# Varying a minibinder against dynein light chain roadblock

The target is dynein light chain roadblock from Bilateria, a small subunit of the dynein motor complex. Its site combines a helix with a largely hydrophobic strand surface, bordered by charged residues.

Target sequence: MAQEVEETMKRIQSHKGVVGTIVVNAEGIPIKSTLDNTTTVQYAGLISQLSDKARSVVRDLDPTNDLTFLRIRSKKHEIMVAPDKEFILIVVQNPVD

Starting binder, 63 residues: MTPREYVDAIIEAADRGDLEEMKRLINEAEARYGDDYSSEEIDIYMLIVRILDFELIIALKLQ

Structure prediction before any mutation:
Amino acid sequence: MAQEVEETMKRIQSHKGVVGTIVVNAEGIPIKSTLDNTTTVQYAGLISQLSDKARSVVRDLDPTNDLTFLRIRSKKHEIMVAPDKEFILIVVQNPVD
Amino acid sequence: MTPREYVDAIIEAADRGDLEEMKRLINEAEARYGDDYSSEEIDIYMLIVRILDFELIIALKLQ
Repeated sequence: MAQEVEETMKRIQSHKGVVGTIVVNAEGIPIKSTLDNTTTVQYAGLISQLSDKARSVVRDLDPTNDLTFLRIRSKKHEIMVAPDKEFILIVVQNPVD
Repeated sequence: MTPREYVDAIIEAADRGDLEEMKRLINEAEARYGDDYSSEEIDIYMLIVRILDFELIIALKLQ
């Protein structure tokens, strides 16, 4: 099971422009990553906090709704965030559009 | 279909480039298991489904 998750993360990593893939728990602690430890910890902490805020915004606007996907585009990267039950999936990509 | 069977089918669709079928299968798996917290096995396979959803999003951006 853990091996299947890692294999699937490698599939994402093979796509054009993908810099890294990170799985974190609800506390923001990285569980699996394709990036170096320093970068992983920085993204995990910052993105988990931002995701919690985004989830709160969505629920405050409509309590019957829930955040399913967050996309952050910056000058150098696009960060895609998918909350999952007790995990958060983070994919960092160079802009290729 | 079981969560594992969904994962296998989605991967097969991805491998043949059938993005529409990927989307259909992902949506169906989410409808059936997205709120099912009854077992760790479902949790793990649904995490994989969501990872595959990222792959679909990336593929659609490249079109």

The binder's third helix supplies most of the starting interface. Each step alters the incumbent, meaning the best design so far, and is compared with it. Nothing here is measured: structures and outcomes alike come from a structure prediction model.

## 1. What do F54M and L62R do together?

The variant is predicted to bind more tightly and becomes the incumbent. On the third helix, flexible M54 keeps the former ring's contacts with target F69, M80, L89 and V91, exchanging V81 and A82 for I12. Binder L62 lay against target K16 and V96, whereas R62 only grazes Q93 and D97. Neither substitution can take sole credit.

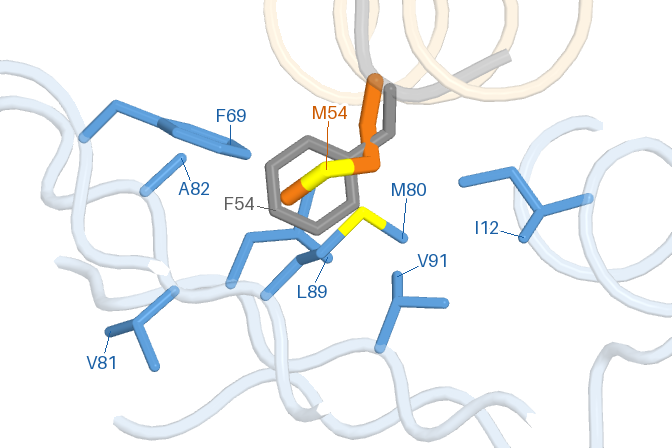
F54M among target I12, F69, M80, L89 and V91, with the old side chain gray, the new one orange and target residues blue. Here and below, any dashes link polar atoms that lie close in one sampled model; the description keeps to bonds found in a majority of the models.

## 2. How does R62N fare?

The modelled interface improves, and N62 is kept. Near the binder's C-terminus, the shorter asparagine turns a glancing contact with target Q93 into a hydrogen bond. That may outweigh the contacts that binder Y45 loses with target E4.

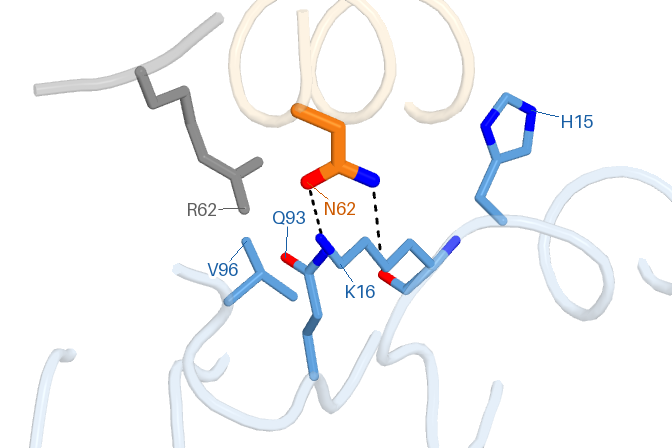
R62N near target H15, K16, Q93 and V96, with the old binder laid onto the new pose.

## 3. What follows from Y33K with E55G?

This design is far less likely to bind, by the model, and is dropped. In the incumbent, second-helix Y33 makes a backbone hydrogen bond to target K85, while E55 forms a salt bridge with target R11 and a hydrogen bond with H15. The variant cannot be placed reliably. Glycine removes the carboxylate and tends to destabilize helices, though Y33K may contribute too.

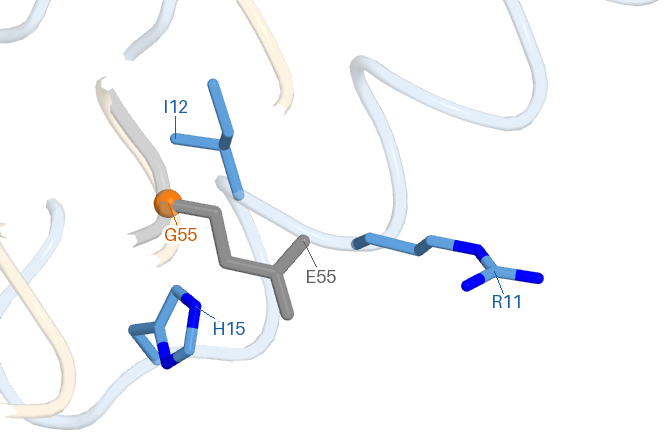
E55G beside target R11, I12 and H15.

## 4. What about Y45N with E55R?

Predicted binding is much weaker, so the incumbent stays. Binder Y45 rested on target M1, but N45 finds no steady partner. The binder sits differently, with R55 meeting target A82, F87 and D84 instead of R11 and H15. Repulsion from positive R11 could encourage that move.

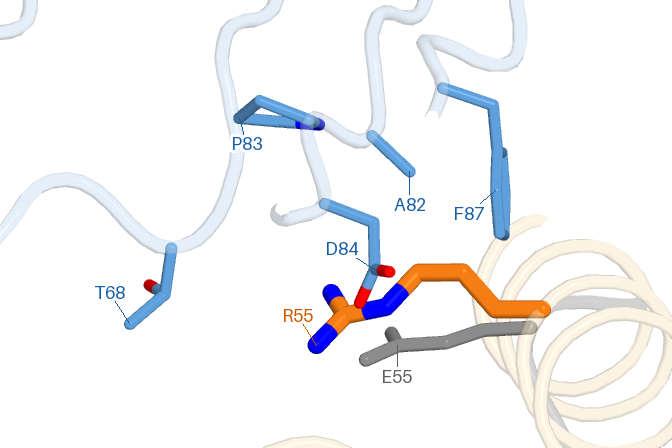
E55R with target A82, D84 and F87, the old binder superimposed on the new pose.

## 5. How does M54Y compare?

It gives a far poorer predicted binder and is set aside. M54 sits among target I12, F69, M80, L89 and V91, and with tyrosine the model finds no dependable arrangement. Since phenylalanine fits here in the starting design, burying the polar hydroxyl is a likelier problem than the ring itself.

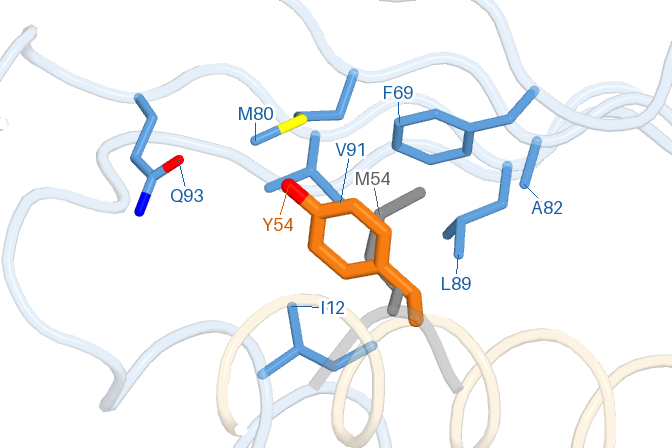
M54Y amid target I12, F69, M80, L89 and V91.

## 6. What does I51L change?

The result is expected to be a stronger binder, and L51 carries forward. Both isomers touch target T8, M9, I12 and L89. Elsewhere, binder Y45 regains target E4 and L47 reaches target L89, while M54 loses target I12. Leucine's shape or greater helix preference may seat the third helix better.

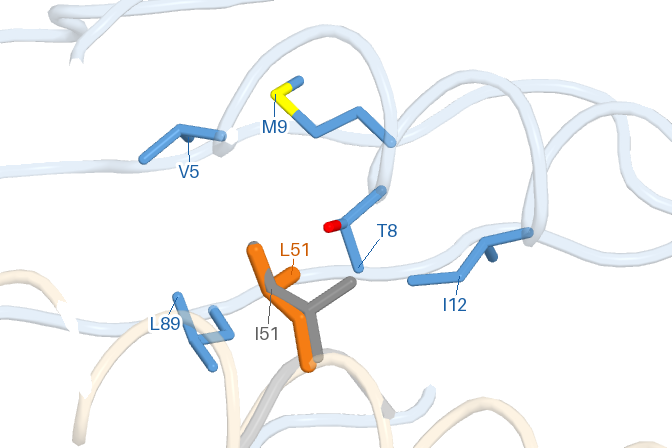
I51L against target T8, M9, I12 and L89.

## 7. What happens with R50W and N62Q?

The modelled interface deteriorates sharply, and neither is kept. W50 retains arginine's target neighbours A82, D84 and L89 and adds F87 and I88. Q62 hydrogen-bonds to the backbone of target K16, which N62 now only brushes. However, binder D36 and E41 lose target K85 and M1, respectively. Removing a positive charge beside acidic D84 may hurt, but the contacts do not clearly explain so large a drop.

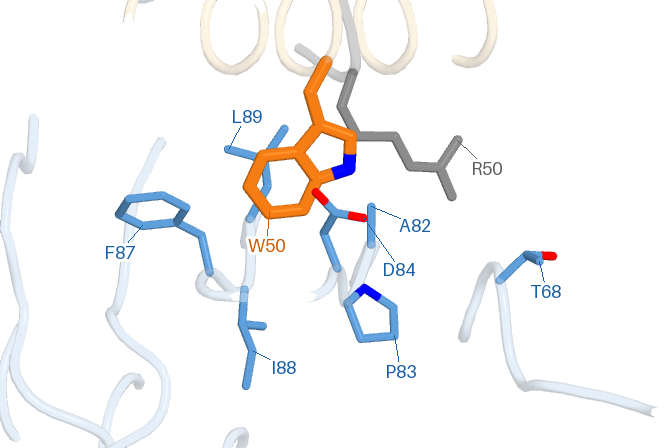
R50W near target A82, D84, F87, I88 and L89.

## 8. Where do M54F and I58M lead?

The pair is predicted to bind more weakly, leaving the incumbent in place. F54 adds target V81 and I90, and M58 adds target I12 to isoleucine's contacts with H15, V18 and M80. Touching more residues need not mean fitting better, and the cause remains unclear.

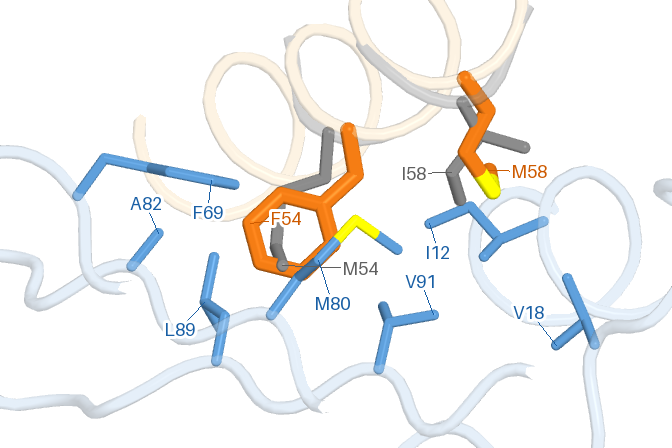
M54F and I58M with target I12, V18, F69, M80 and V91.

## 9. How do L47Y and I58W fare?

The model rates binding as much less likely, and both are discarded. Binder L47 nestles against target V5, V23, F87 and L89, and I58 against target H15, V18 and M80. No trustworthy placement emerges for the variant, suggesting that one or both aromatic rings overfill these spaces.

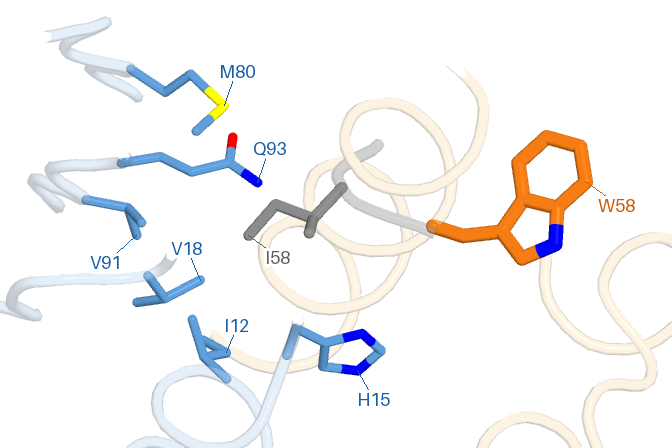
I58W near target H15, V18 and M80, with the variant laid onto the earlier design's pose.

## 10. What comes of I42Y with M54F?

A weaker binder is expected, so the incumbent holds. Binder I42 skims target K85, and Y42 has no lasting contact. F54 adds target V81 and binder I58 gains target Q93, but L51 loses target M9. Together with steps 1 and 8, this suggests a preference for methionine at 54, although none isolates it.

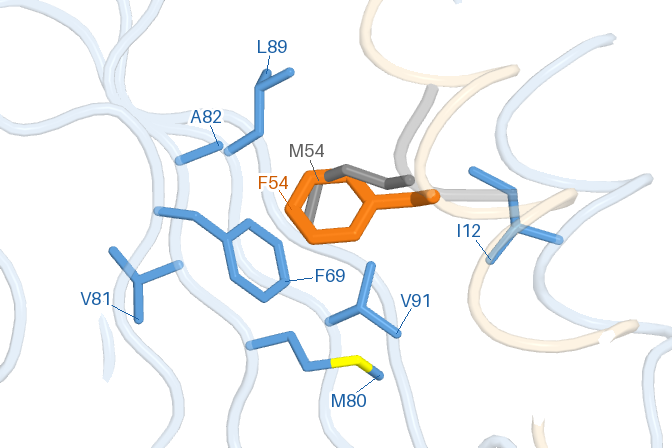
M54F among target F69, M80, V81, A82, L89 and V91.

## 11. What is the effect of D15S?

Predicted binding weakens, and D15 stays. This aspartate on the binder's first helix forms a salt bridge with target R11, which the short, neutral serine scarcely reaches. Losing that charge pair is the likeliest cause, though contacts with target M1 and A82 also lapse elsewhere.

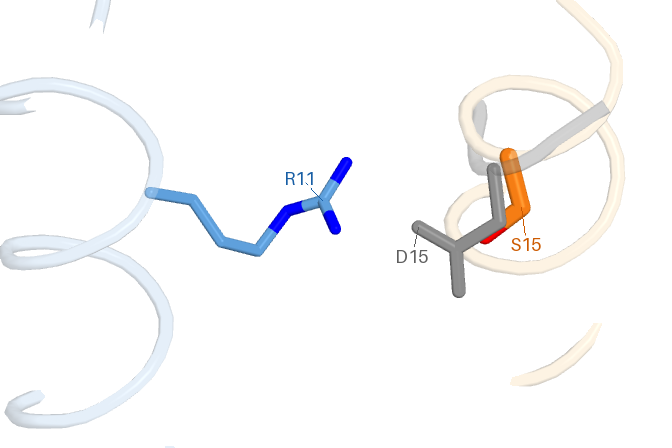
D15S opposite target R11.

## 12. What does E55F do?

The modelled interface deteriorates greatly, so E55 remains. Phenylalanine touches target I12 but gives up glutamate's salt bridge to R11 and hydrogen bond to H15. Binder R50 also leaves target A82 and L89 and nears like-charged K85. A new salt bridge from binder R4 to target E4 apparently cannot compensate. This single substitution supports the importance of E55 suggested by steps 3 and 4.

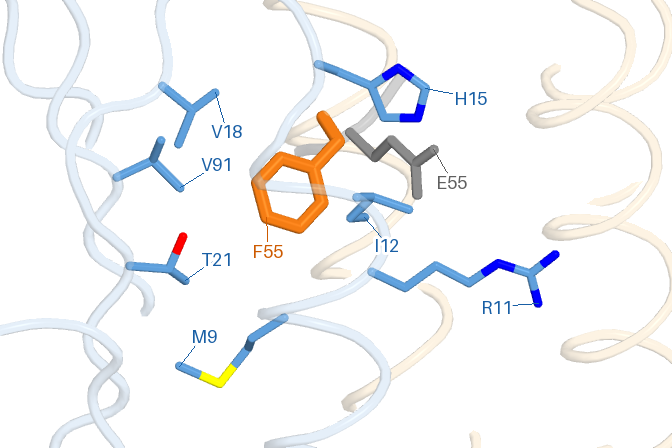
E55F beside target R11, I12 and H15.

## 13. How does A59M turn out?

It yields a better predicted binder, which becomes the incumbent. Late in the third helix, alanine hardly reaches target H15, whereas methionine lies against it. The longer side chain plausibly extends the interface while leaving other contacts intact.

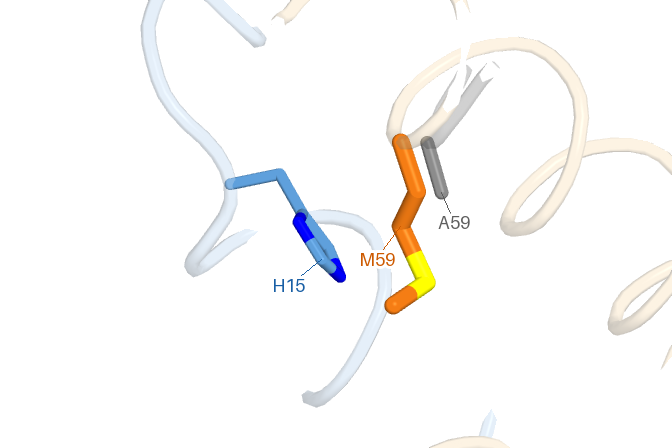
A59M next to target H15.

## 14. What happens with D43V?

Predicted binding is about the same, and the incumbent keeps D43. Valine only grazes target E86 and F87, giving up the salt bridge to K85, and binder D36 loses its backbone hydrogen bond to that lysine. Relief of the repulsion between D43 and target E86 may offset these losses.

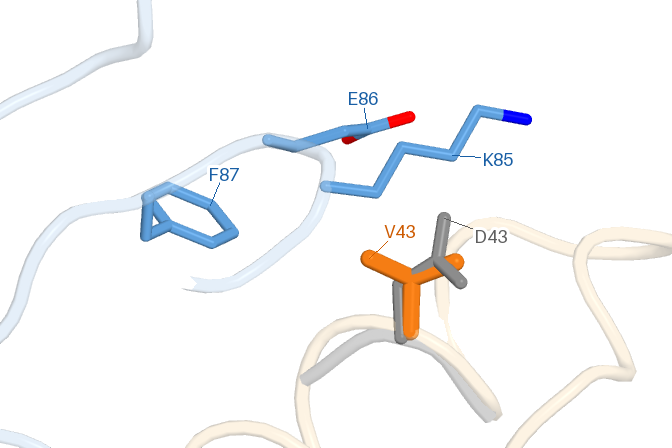
D43V by target K85, E86 and F87.

## 15. What results from L51K and M59I?

By the model, binding becomes far less likely, and the pair is rejected. L51 occupied the patch formed by target T8, M9, I12 and L89, and M59 leaned on target H15. The variant has no reliable bound position. Burying lysine's charge is the probable cost, but M59I cannot be excluded.

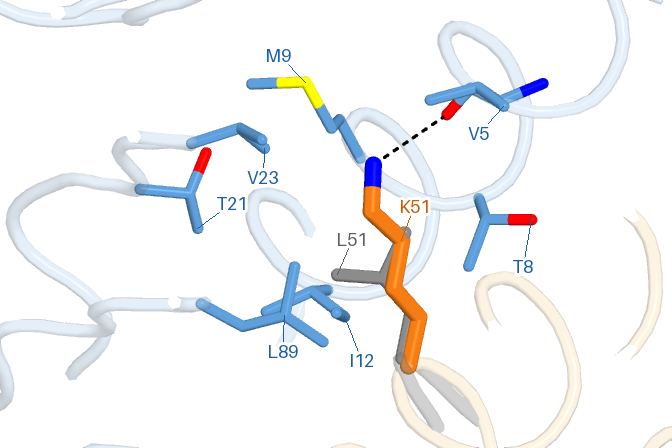
L51K facing target T8, M9, I12 and L89.

## 16. Where does K61D lead?

The modelled interface is about as good as before, and K61 is retained. Lysine forms a salt bridge with target E78 and a hydrogen bond with Q93. Aspartate instead pairs with target R71 and touches V96, while sitting near like-charged E78. Having partners of both signs may let this edge accept either charge.

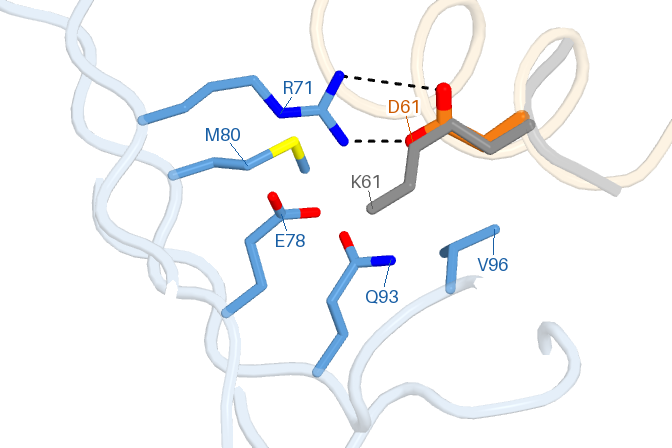
K61D among target R71, E78, Q93 and V96.

## 17. How does L51V compare?

It is expected to be a much weaker binder, so L51 stays. Valine still touches target T8, I12 and L89 but misses M9. Binder L47 loses target L89, and M54 trades target A82 for I12. Valine probably underfills a space that both leucine and isoleucine can span.

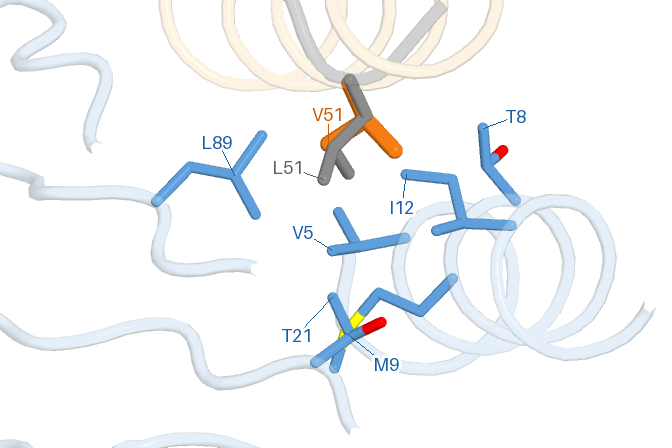
L51V against target T8, M9, I12 and L89.

## Which design ranks highest?

The incumbent from step 13 does, carrying I51L, F54M, A59M and L62N relative to the start. It is predicted to bind far more tightly than the starting design, and its interface is modelled with confidence.

Final sequence: MTPREYVDAIIEAADRGDLEEMKRLINEAEARYGDDYSSEEIDIYMLIVRLLDMELIIMLKNQ

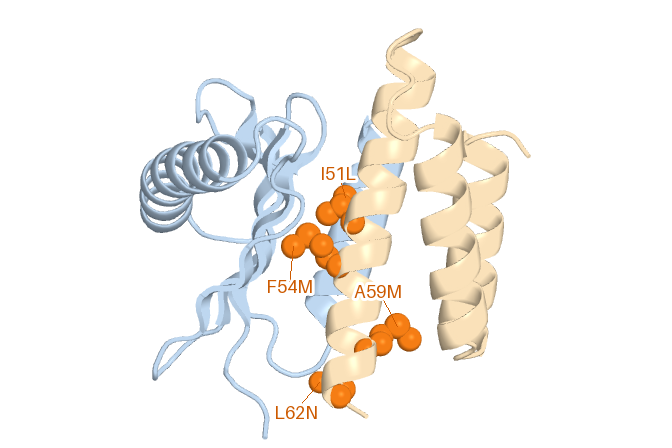
The whole final complex, with the target pale blue, the binder pale orange and side chains that differ from the start as orange spheres.

## What does this target want from a binder?

The predictions favor a helix with a closely fitted aliphatic face. Binder position 51 does best with leucine against target T8, M9, I12 and L89, and position 54 appears to prefer methionine over the strands. L47 and I58 flank this core, and M59 extends it onto target H15.

They also favor acidic partners for target R11: aspartate at binder position 15 and especially glutamate at 55. Asparagine outranks arginine at 62, although its hydrogen bond does not persist. Positions 43 and 61 tolerate the alternatives tried.

The clearest things to avoid in the predictions are valine at 51, tyrosine at 54 and loss of either acid facing R11. Lysine at 51 and large aromatics at 47, 50 or 58 also look unfavorable, but that evidence comes only from paired substitutions.